A surface crowded with carboxylates, with lysines and arginines scattered among them and few hydrophobic side chains, poses an awkward problem: a binder must pay for the water it displaces without bringing like charges together. The site here was such a surface, spread over helices and loops of ribose 5-phosphate isomerase from Clostridium (possibly one domain of it), and the binder was an antibody Fv. Every structure and binding outcome below was computed, not measured.

Target: MFIKNDYEKIIEAICAIKGIREEELVKILEDKNCRYLMFFLMKKYNCLDVNRLNEDFYIKNKRIVTYGIKKAEEKLLINRDFRAMYFKTQKIIEQMK

Starting Fv: VH: DVQLQESGPSLVKPSQTLSLTCSVTGDSISSNRWSWIRKFPGNRLEYMGYVGYDGSAYYNPSLKSRISITRDTSKNQYYLDLNSVTTEDTATYYCANFRLSYWGQGTLVTVSA VL: DIVLTQSPATLSVTPGNSVSLSCRASQSVSFILHWYQQKSHESPRLLIKAASDLESGIPSRFSGSGSGTDFTLSINSVETEDFGMYFCQQSYEGPSTFGGGTKLEIK

Backbone model:
Amino acid sequence: MFIKNDYEKIIEAICAIKGIREEELVKILEDKNCRYLMFFLMKKYNCLDVNRLNEDFYIKNKRIVTYGIKKAEEKLLINRDFRAMYFKTQKIIEQMK
Amino acid sequence: DVQLQESGPSLVKPSQTLSLTCSVTGDSISSNRWSWIRKFPGNRLEYMGYVGYDGSAYYNPSLKSRISITRDTSKNQYYLDLNSVTTEDTATYYCANFRLSYWGQGTLVTVSA
Amino acid sequence: DIVLTQSPATLSVTPGNSVSLSCRASQSVSFILHWYQQKSHESPRLLIKAASDLESGIPSRFSGSGSGTDFTLSINSVETEDFGMYFCQQSYEGPSTFGGGTKLEIK
């Protein structure tokens, strides 16, 4: 059994919540709240990696990531559904080995 | 820069296991997802699968029961094993990163008696 | 599996002229469609990623467009080193699939 890093755990948790197969992880980009949450959790767990984000999601511009994190922080304060998704996702991540 | 190189036998008999190694330099094996692709005679390309950051793998369903993709982080290598081969598995085999922006040179594997 | 249909199968062109290569998907692949060149005795070379994003080191005479099901690779002012095979690939829906290729040859 291999130890998963936090970057991979975050992607898997979001995929699990949204019913996205792991080999189709690029579909996370289709839901902007999933993108914002993904970037926020990567910052929170200190695993933002521009090269990995470019490889997995074709993201070239750091400002897309920074903007997404800001939007996630705003939504955590004011959006009940976004908070629910965050806590559900975080719980799944914390249960991973 | 990242470089990939395939190695392994060029001839395999039917019913045997085809085993290939991809050696990676210029990047850590744990820093990417790593793919195997093959090209059949007649210019048909097939994506075979990948091994992920944690060593877990995804396989093309057409190969699921016969394929294994593994890695060894200490050697900076990853591997293809394809069981129970037939002449239809004759192809040039490539290793590549997940985005397919870096490719090995390719190795022709012929399956014949 | 998503089928990618490339047309034409063979495209003859005089160097200096411009060409367009077509890739049509059997269902939407969003923008997750990539283009490769493969010359004789070489490995495939990524040209365009994510429909329109030019890969580093690829000449600007190459460009890509399209989304959903219809995609185009354009080569402005074809040069002699451009002749060879061109493949499209989708990585939106598993398993990832490739088109059958277009051979670009000298007229």

Numbering runs sequentially along each chain and follows no antibody scheme. Binder residues are marked heavy or light, and all others belong to the target. Each variant was made from, and compared with, the best design so far.

Heavy Ser30Lys/Tyr53Asp with light Asp53Ile was predicted to bind far worse than the start. Heavy Tyr53 had lain against target Tyr7, Glu8 and Arg52 and hydrogen-bonded to Asp56; aspartate met only Glu8, acid against acid. Heavy position 30 also lost its backbone hydrogen bond to Arg52, and light position 53 its salt bridge to Lys60, so the blame could not be divided.

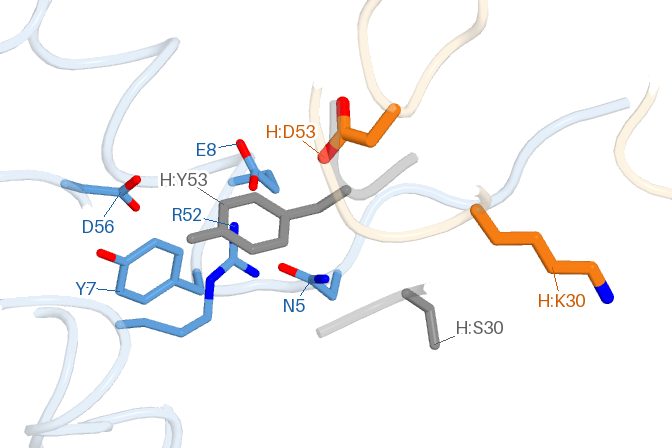
Heavy Tyr53Asp and Ser30Lys near target Glu8, Arg52 and Asp56, with old side chains gray, new ones orange and target residues blue. The close-ups each come from a single predicted structure, whose polar contacts are dashed; the text counts only contacts that most of the models share.

Heavy Ser30His/Arg33Lys/Ser101Tyr left predicted affinity about level. Lysine only grazed target Leu25 and Asp56, where arginine had formed a salt bridge to Asp56. His30 gave up the bond to Arg52, and position 101 made no lasting contact either way. Those two polar links seemed dispensable in this combination.

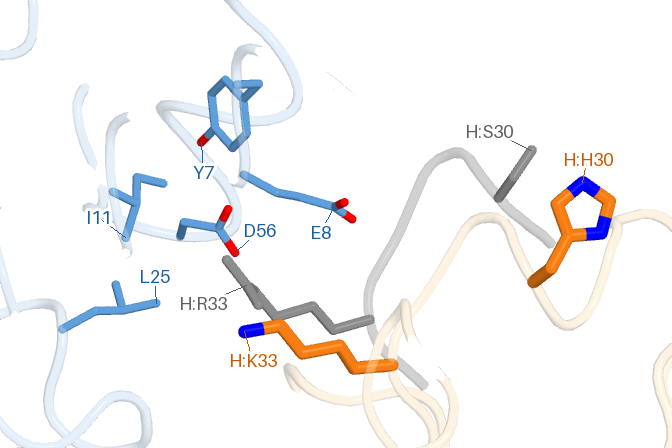
Heavy Arg33Lys and Ser30His with target Glu8, Leu25 and Asp56.

Heavy Tyr50Arg with light Ser30His/Glu93His was also predicted to bind about as well as the start. Heavy Arg50 settled against target Glu23, while light His30 still only brushed Glu30. Light His93 exchanged a salt bridge with Lys27 for a hydrogen bond and removed a charge close to Glu24.

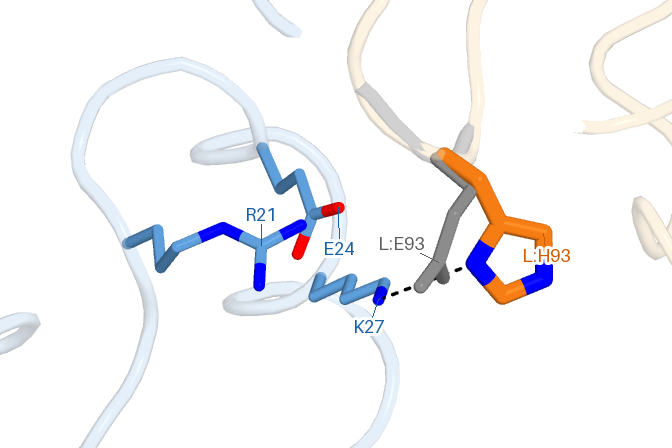
Light Glu93His beside target Glu24 and Lys27.

Light Glu93Ser alone made no appreciable difference to predicted affinity. Serine hydrogen-bonded to target Glu24 in place of the glutamate's bridge to Lys27. Relief of the repulsion with Glu24 may have offset the lost attraction.

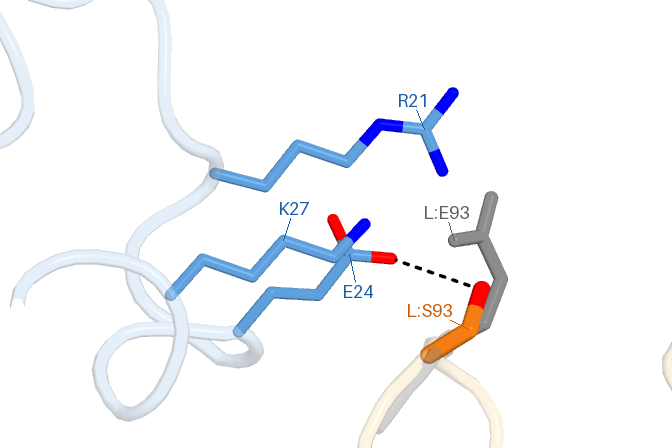
Light Glu93Ser with target Glu24 and Lys27.

Heavy Tyr53Thr with light Asp53His/Tyr92Leu was expected to be a far weaker binder. No reliable complex emerged, so new contacts could not be read. The mutations removed the ring on target Glu8, the acid paired with Lys60, and a second ring that had covered Lys27 and hydrogen-bonded to Glu30.

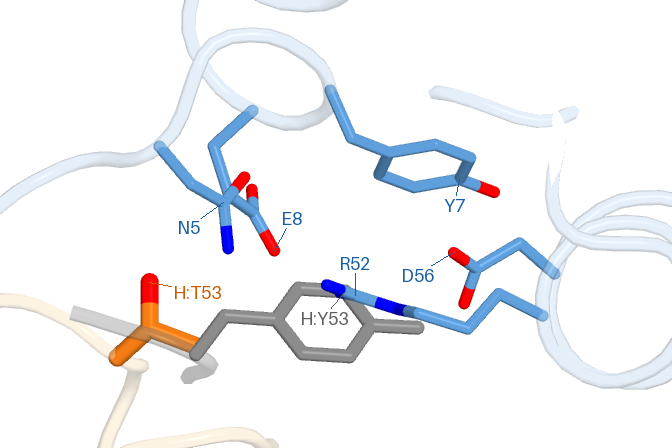
Heavy Tyr53Thr with target Tyr7, Glu8, Arg52 and Asp56.

With heavy Phe98Trp, predicted affinity rose. Phenylalanine in CDR-H3 had hardly reached target Glu55 and Asp56, whereas the larger indole rested on Leu25 and Asp56. Covering one of the site's few hydrophobic side chains probably outweighed the contacts that heavy Ser30 and Tyr53 lost with Arg52, Tyr7 and Asp56. This became the best design so far.

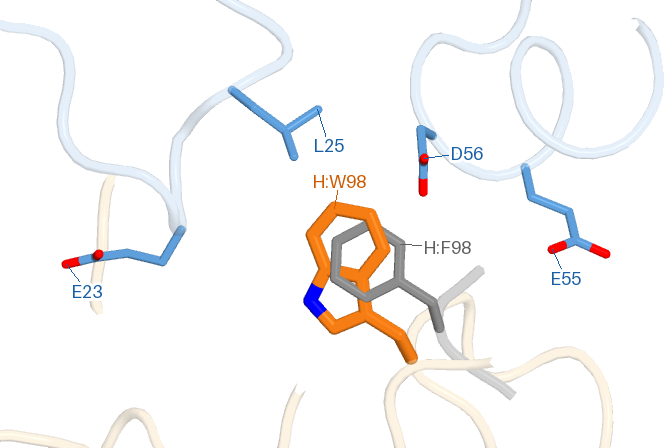
Heavy Phe98Trp near target Leu25, Glu55 and Asp56.

Heavy Arg99Gly with light Ser30Arg/Gly94Ala was predicted to bind better and was carried forward. Heavy Gly99 made a backbone hydrogen bond to target Glu55, which the arginine had leaned on. Light Arg30 reached Glu30 to form a new salt bridge, and light Ala94 added packing on Glu23 and Glu24 while keeping its backbone bond. Heavy Asn97 and light Ser91 also regained hydrogen bonds to Glu55 and Tyr58, respectively. Any of the three mutations could have supplied the gain.

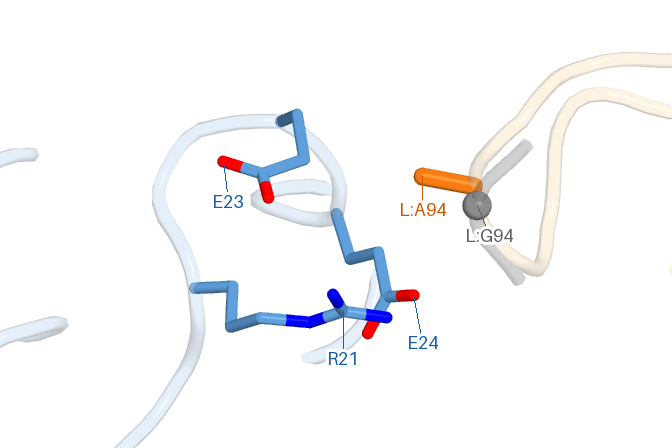
Light Gly94Ala beside target Glu23 and Glu24.

Predicted affinity fell steeply for heavy Arg33Tyr/Tyr53Asn/Gly99Val, which yielded no dependable docking. Heavy Arg33 had by then been bridging both target Glu8 and Asp56, a job that neutral tyrosine could not do. The ring on Glu8 went too, and valine may have crowded the backbone near Glu55.

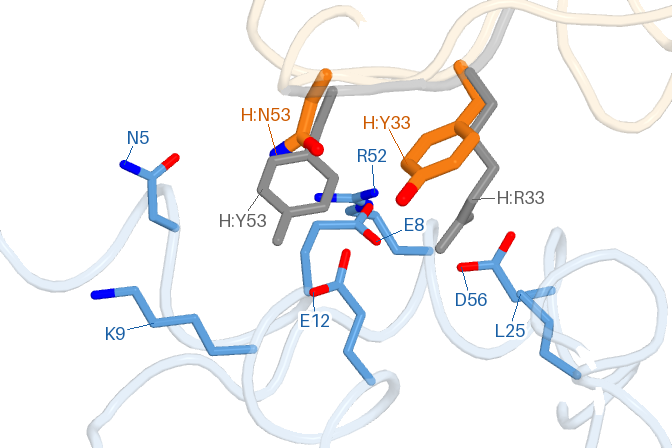
Heavy Tyr53Asn and Arg33Tyr, superimposed on the earlier design's pose, near target Glu8, Glu12 and Asp56.

Heavy Tyr53Leu on its own was predicted to bind worse. Leucine still touched target Glu8, but heavy Asn97 lost its hydrogen bond to Glu55. Hydrophobic bulk was apparently not enough; a flat ring with a polar tip may suit this charged patch better.

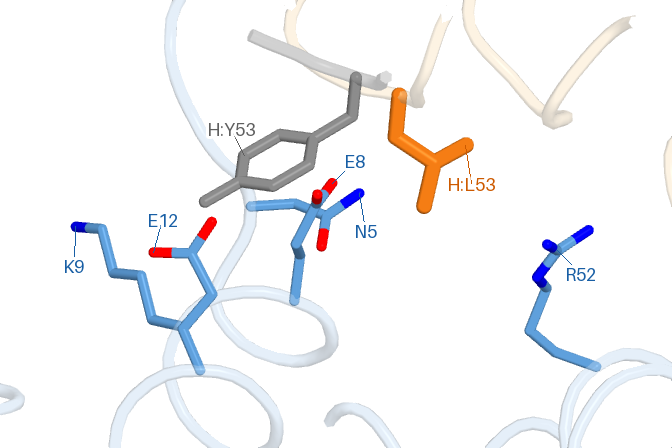
Heavy Tyr53Leu with target Glu8, Lys9 and Glu12.

Heavy Tyr50Arg/Tyr58Thr with light Ile32Arg was expected to be a much weaker binder, and its placement was uncertain. Both heavy tyrosines had rested on target Glu23, and light Ile32 on Val26 and Tyr58. Since heavy Tyr50Arg had been tolerated earlier, suspicion fell more on the lost heavy Tyr58 ring or on the charge introduced into that hydrophobic contact.

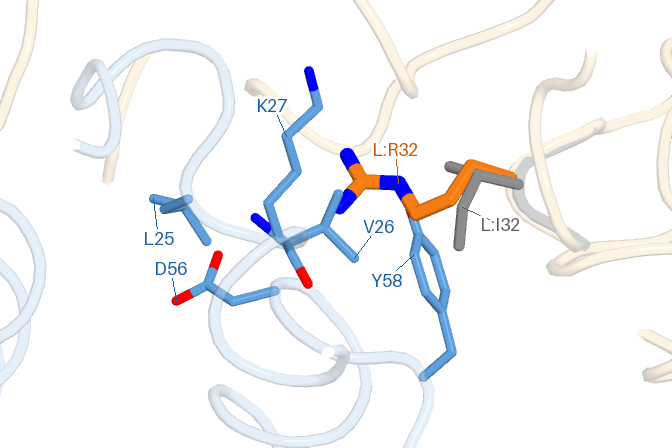
Light Ile32Arg, overlaid on the earlier design's pose, near target Val26 and Tyr58.

Light Glu93Thr lowered predicted affinity. The glutamate now only skimmed target Glu24, and threonine did little more with Glu24 and Lys27. The bond from heavy Asn97 to Glu55 disappeared, but the local contacts did not explain the decline.

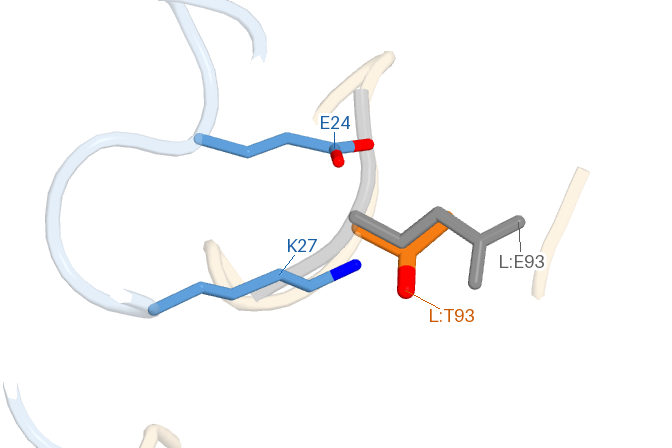
Light Glu93Thr beside target Glu24 and Lys27.

Heavy Tyr53Asn with light Tyr92His/Glu93His was predicted to bind far worse. Heavy Asn53 kept contact with target Glu8 and added a hydrogen bond, light His92 reproduced the tyrosine's contacts with Lys27 and Glu30, and light His93 bonded to Lys27. However, light Arg30 lost its salt bridge to Glu30. The added hydrogen bonds seemingly could not make up for that loss and two smaller side chains.

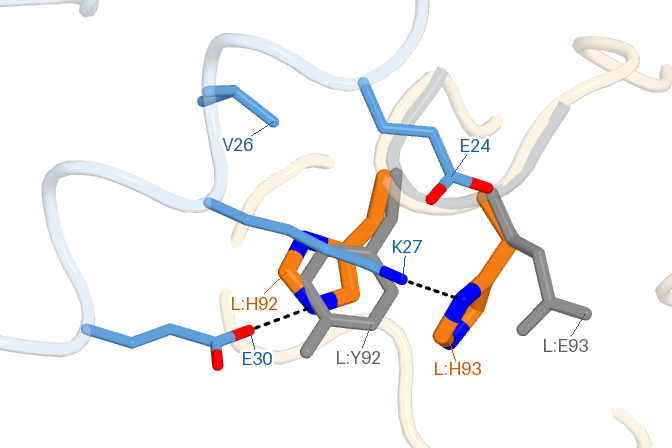
Light Tyr92His and Glu93His with target Glu24, Lys27 and Glu30.

Heavy Ile29Thr with light Phe31Arg/Glu93Ser was expected to be a stronger binder and became the best design so far. The contacts offered little explanation: heavy position 29 stayed off the target, light Arg31 gave up the phenylalanine's contact with target Tyr58, and light Ser93 only brushed Glu24. A more positive Fv may have suited the acidic surface, although Glu93Ser alone had been neutral earlier.

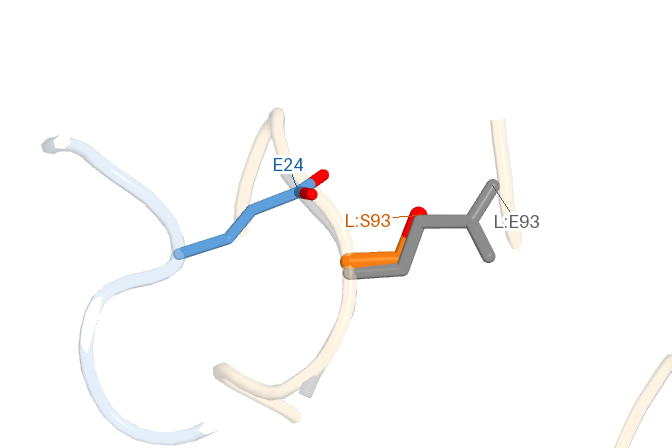
Light Glu93Ser next to target Glu24.

Predicted affinity dropped with heavy Tyr53Met/Tyr58Arg and light Tyr92Val. Heavy Arg58 formed salt bridges with target Glu22 and Glu23, but heavy Met53 lacked the hydrogen bond that tyrosine now made to Glu12. Light Val92 touched Val26 and Lys27 and lost Glu30. New ion pairs did not compensate for this triple loss of tyrosines.

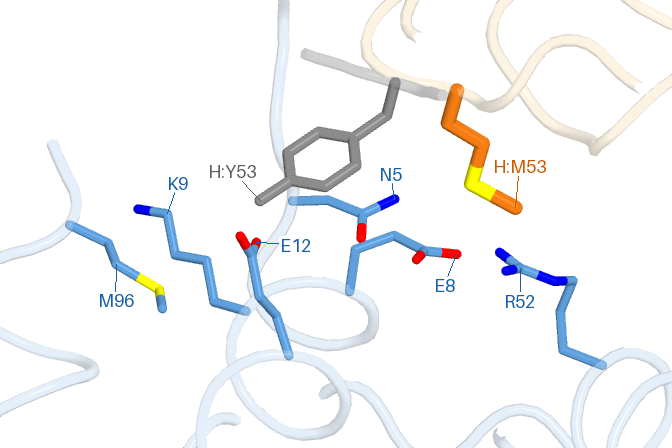
Heavy Tyr53Met near target Glu8, Lys9 and Glu12.

Heavy Ser30Asp/Tyr50Trp with light Asp53Trp was predicted to bind much worse. Heavy Asp30 scarcely reached target Ile3, and heavy Trp50 spread over Glu22 and Glu23. Light Trp53 covered Tyr58, Ile59 and Lys60, but the salt bridge to Lys60 vanished, as did the packing of light Lys49 on Tyr58. Those losses may have mattered more than the added surface.

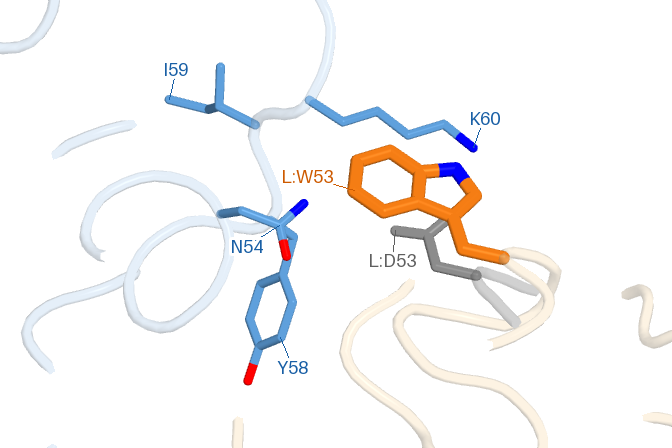
Light Asp53Trp with target Tyr58, Ile59 and Lys60.

Heavy Tyr58Asp alone sent predicted affinity sharply down. Aspartate stayed against target Glu23, replacing a neutral ring with a like charge, so repulsion and reduced coverage were the likely causes.

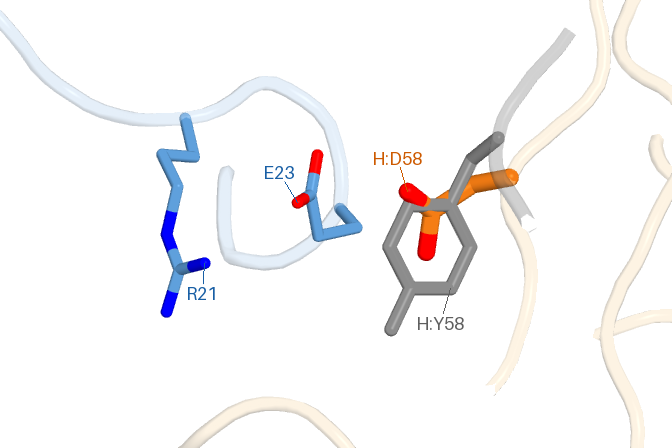
Heavy Tyr58Asp beside target Arg21 and Glu23.

The best design overall carried heavy Ile29Thr/Phe98Trp/Arg99Gly and light Ser30Arg/Phe31Arg/Glu93Ser/Gly94Ala. It was predicted to bind far better than the start, with a confidently modelled interface.

Final Fv: VH: DVQLQESGPSLVKPSQTLSLTCSVTGDSTSSNRWSWIRKFPGNRLEYMGYVGYDGSAYYNPSLKSRISITRDTSKNQYYLDLNSVTTEDTATYYCANWGLSYWGQGTLVTVSA VL: DIVLTQSPATLSVTPGNSVSLSCRASQSVRRILHWYQQKSHESPRLLIKAASDLESGIPSRFSGSGSGTDFTLSINSVETEDFGMYFCQQSYSAPSTFGGGTKLEIK

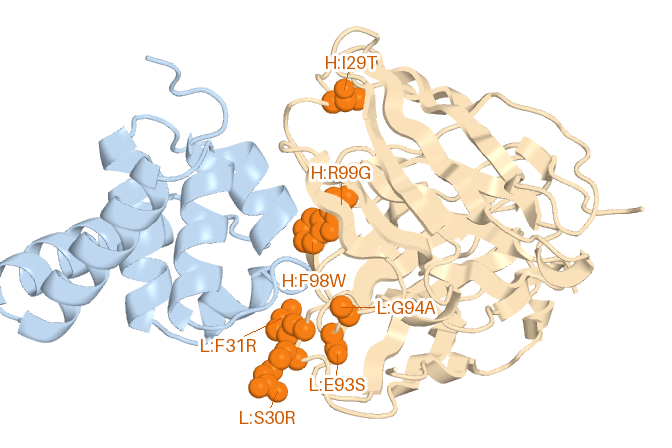
The final complex, with the target pale blue, the binder pale orange and side chains that differ from the start as orange spheres.

On this target, the predictions favored aromatic side chains laid across the acids: heavy Tyr53 on Glu8 and bonded to Glu12, heavy Tyr58 on Glu23, and light Tyr92 across Lys27 and Glu30. Single mutations supported the first two, as they did tryptophan at heavy 98, reaching Leu25. The other hydrophobic foothold, target Val26 and Tyr58, was held by light Ile32, with light His34, Lys49 and Ala50 also surrounding Tyr58.

The favored design paired heavy Arg33 with Glu8 and Asp56, light Arg30 with Glu30, and light Asp53 with Lys60. It also had heavy Asn97 bonded to Glu55 and small residues at heavy 99 and light 93 and 94, though none was shown to help by itself. The predictions argued against acids facing Glu8 or Glu23, threonine at light 93, and trading the three key tyrosines for smaller or aliphatic side chains. Every variant that removed light Asp53 was also predicted to bind far worse, always alongside other mutations.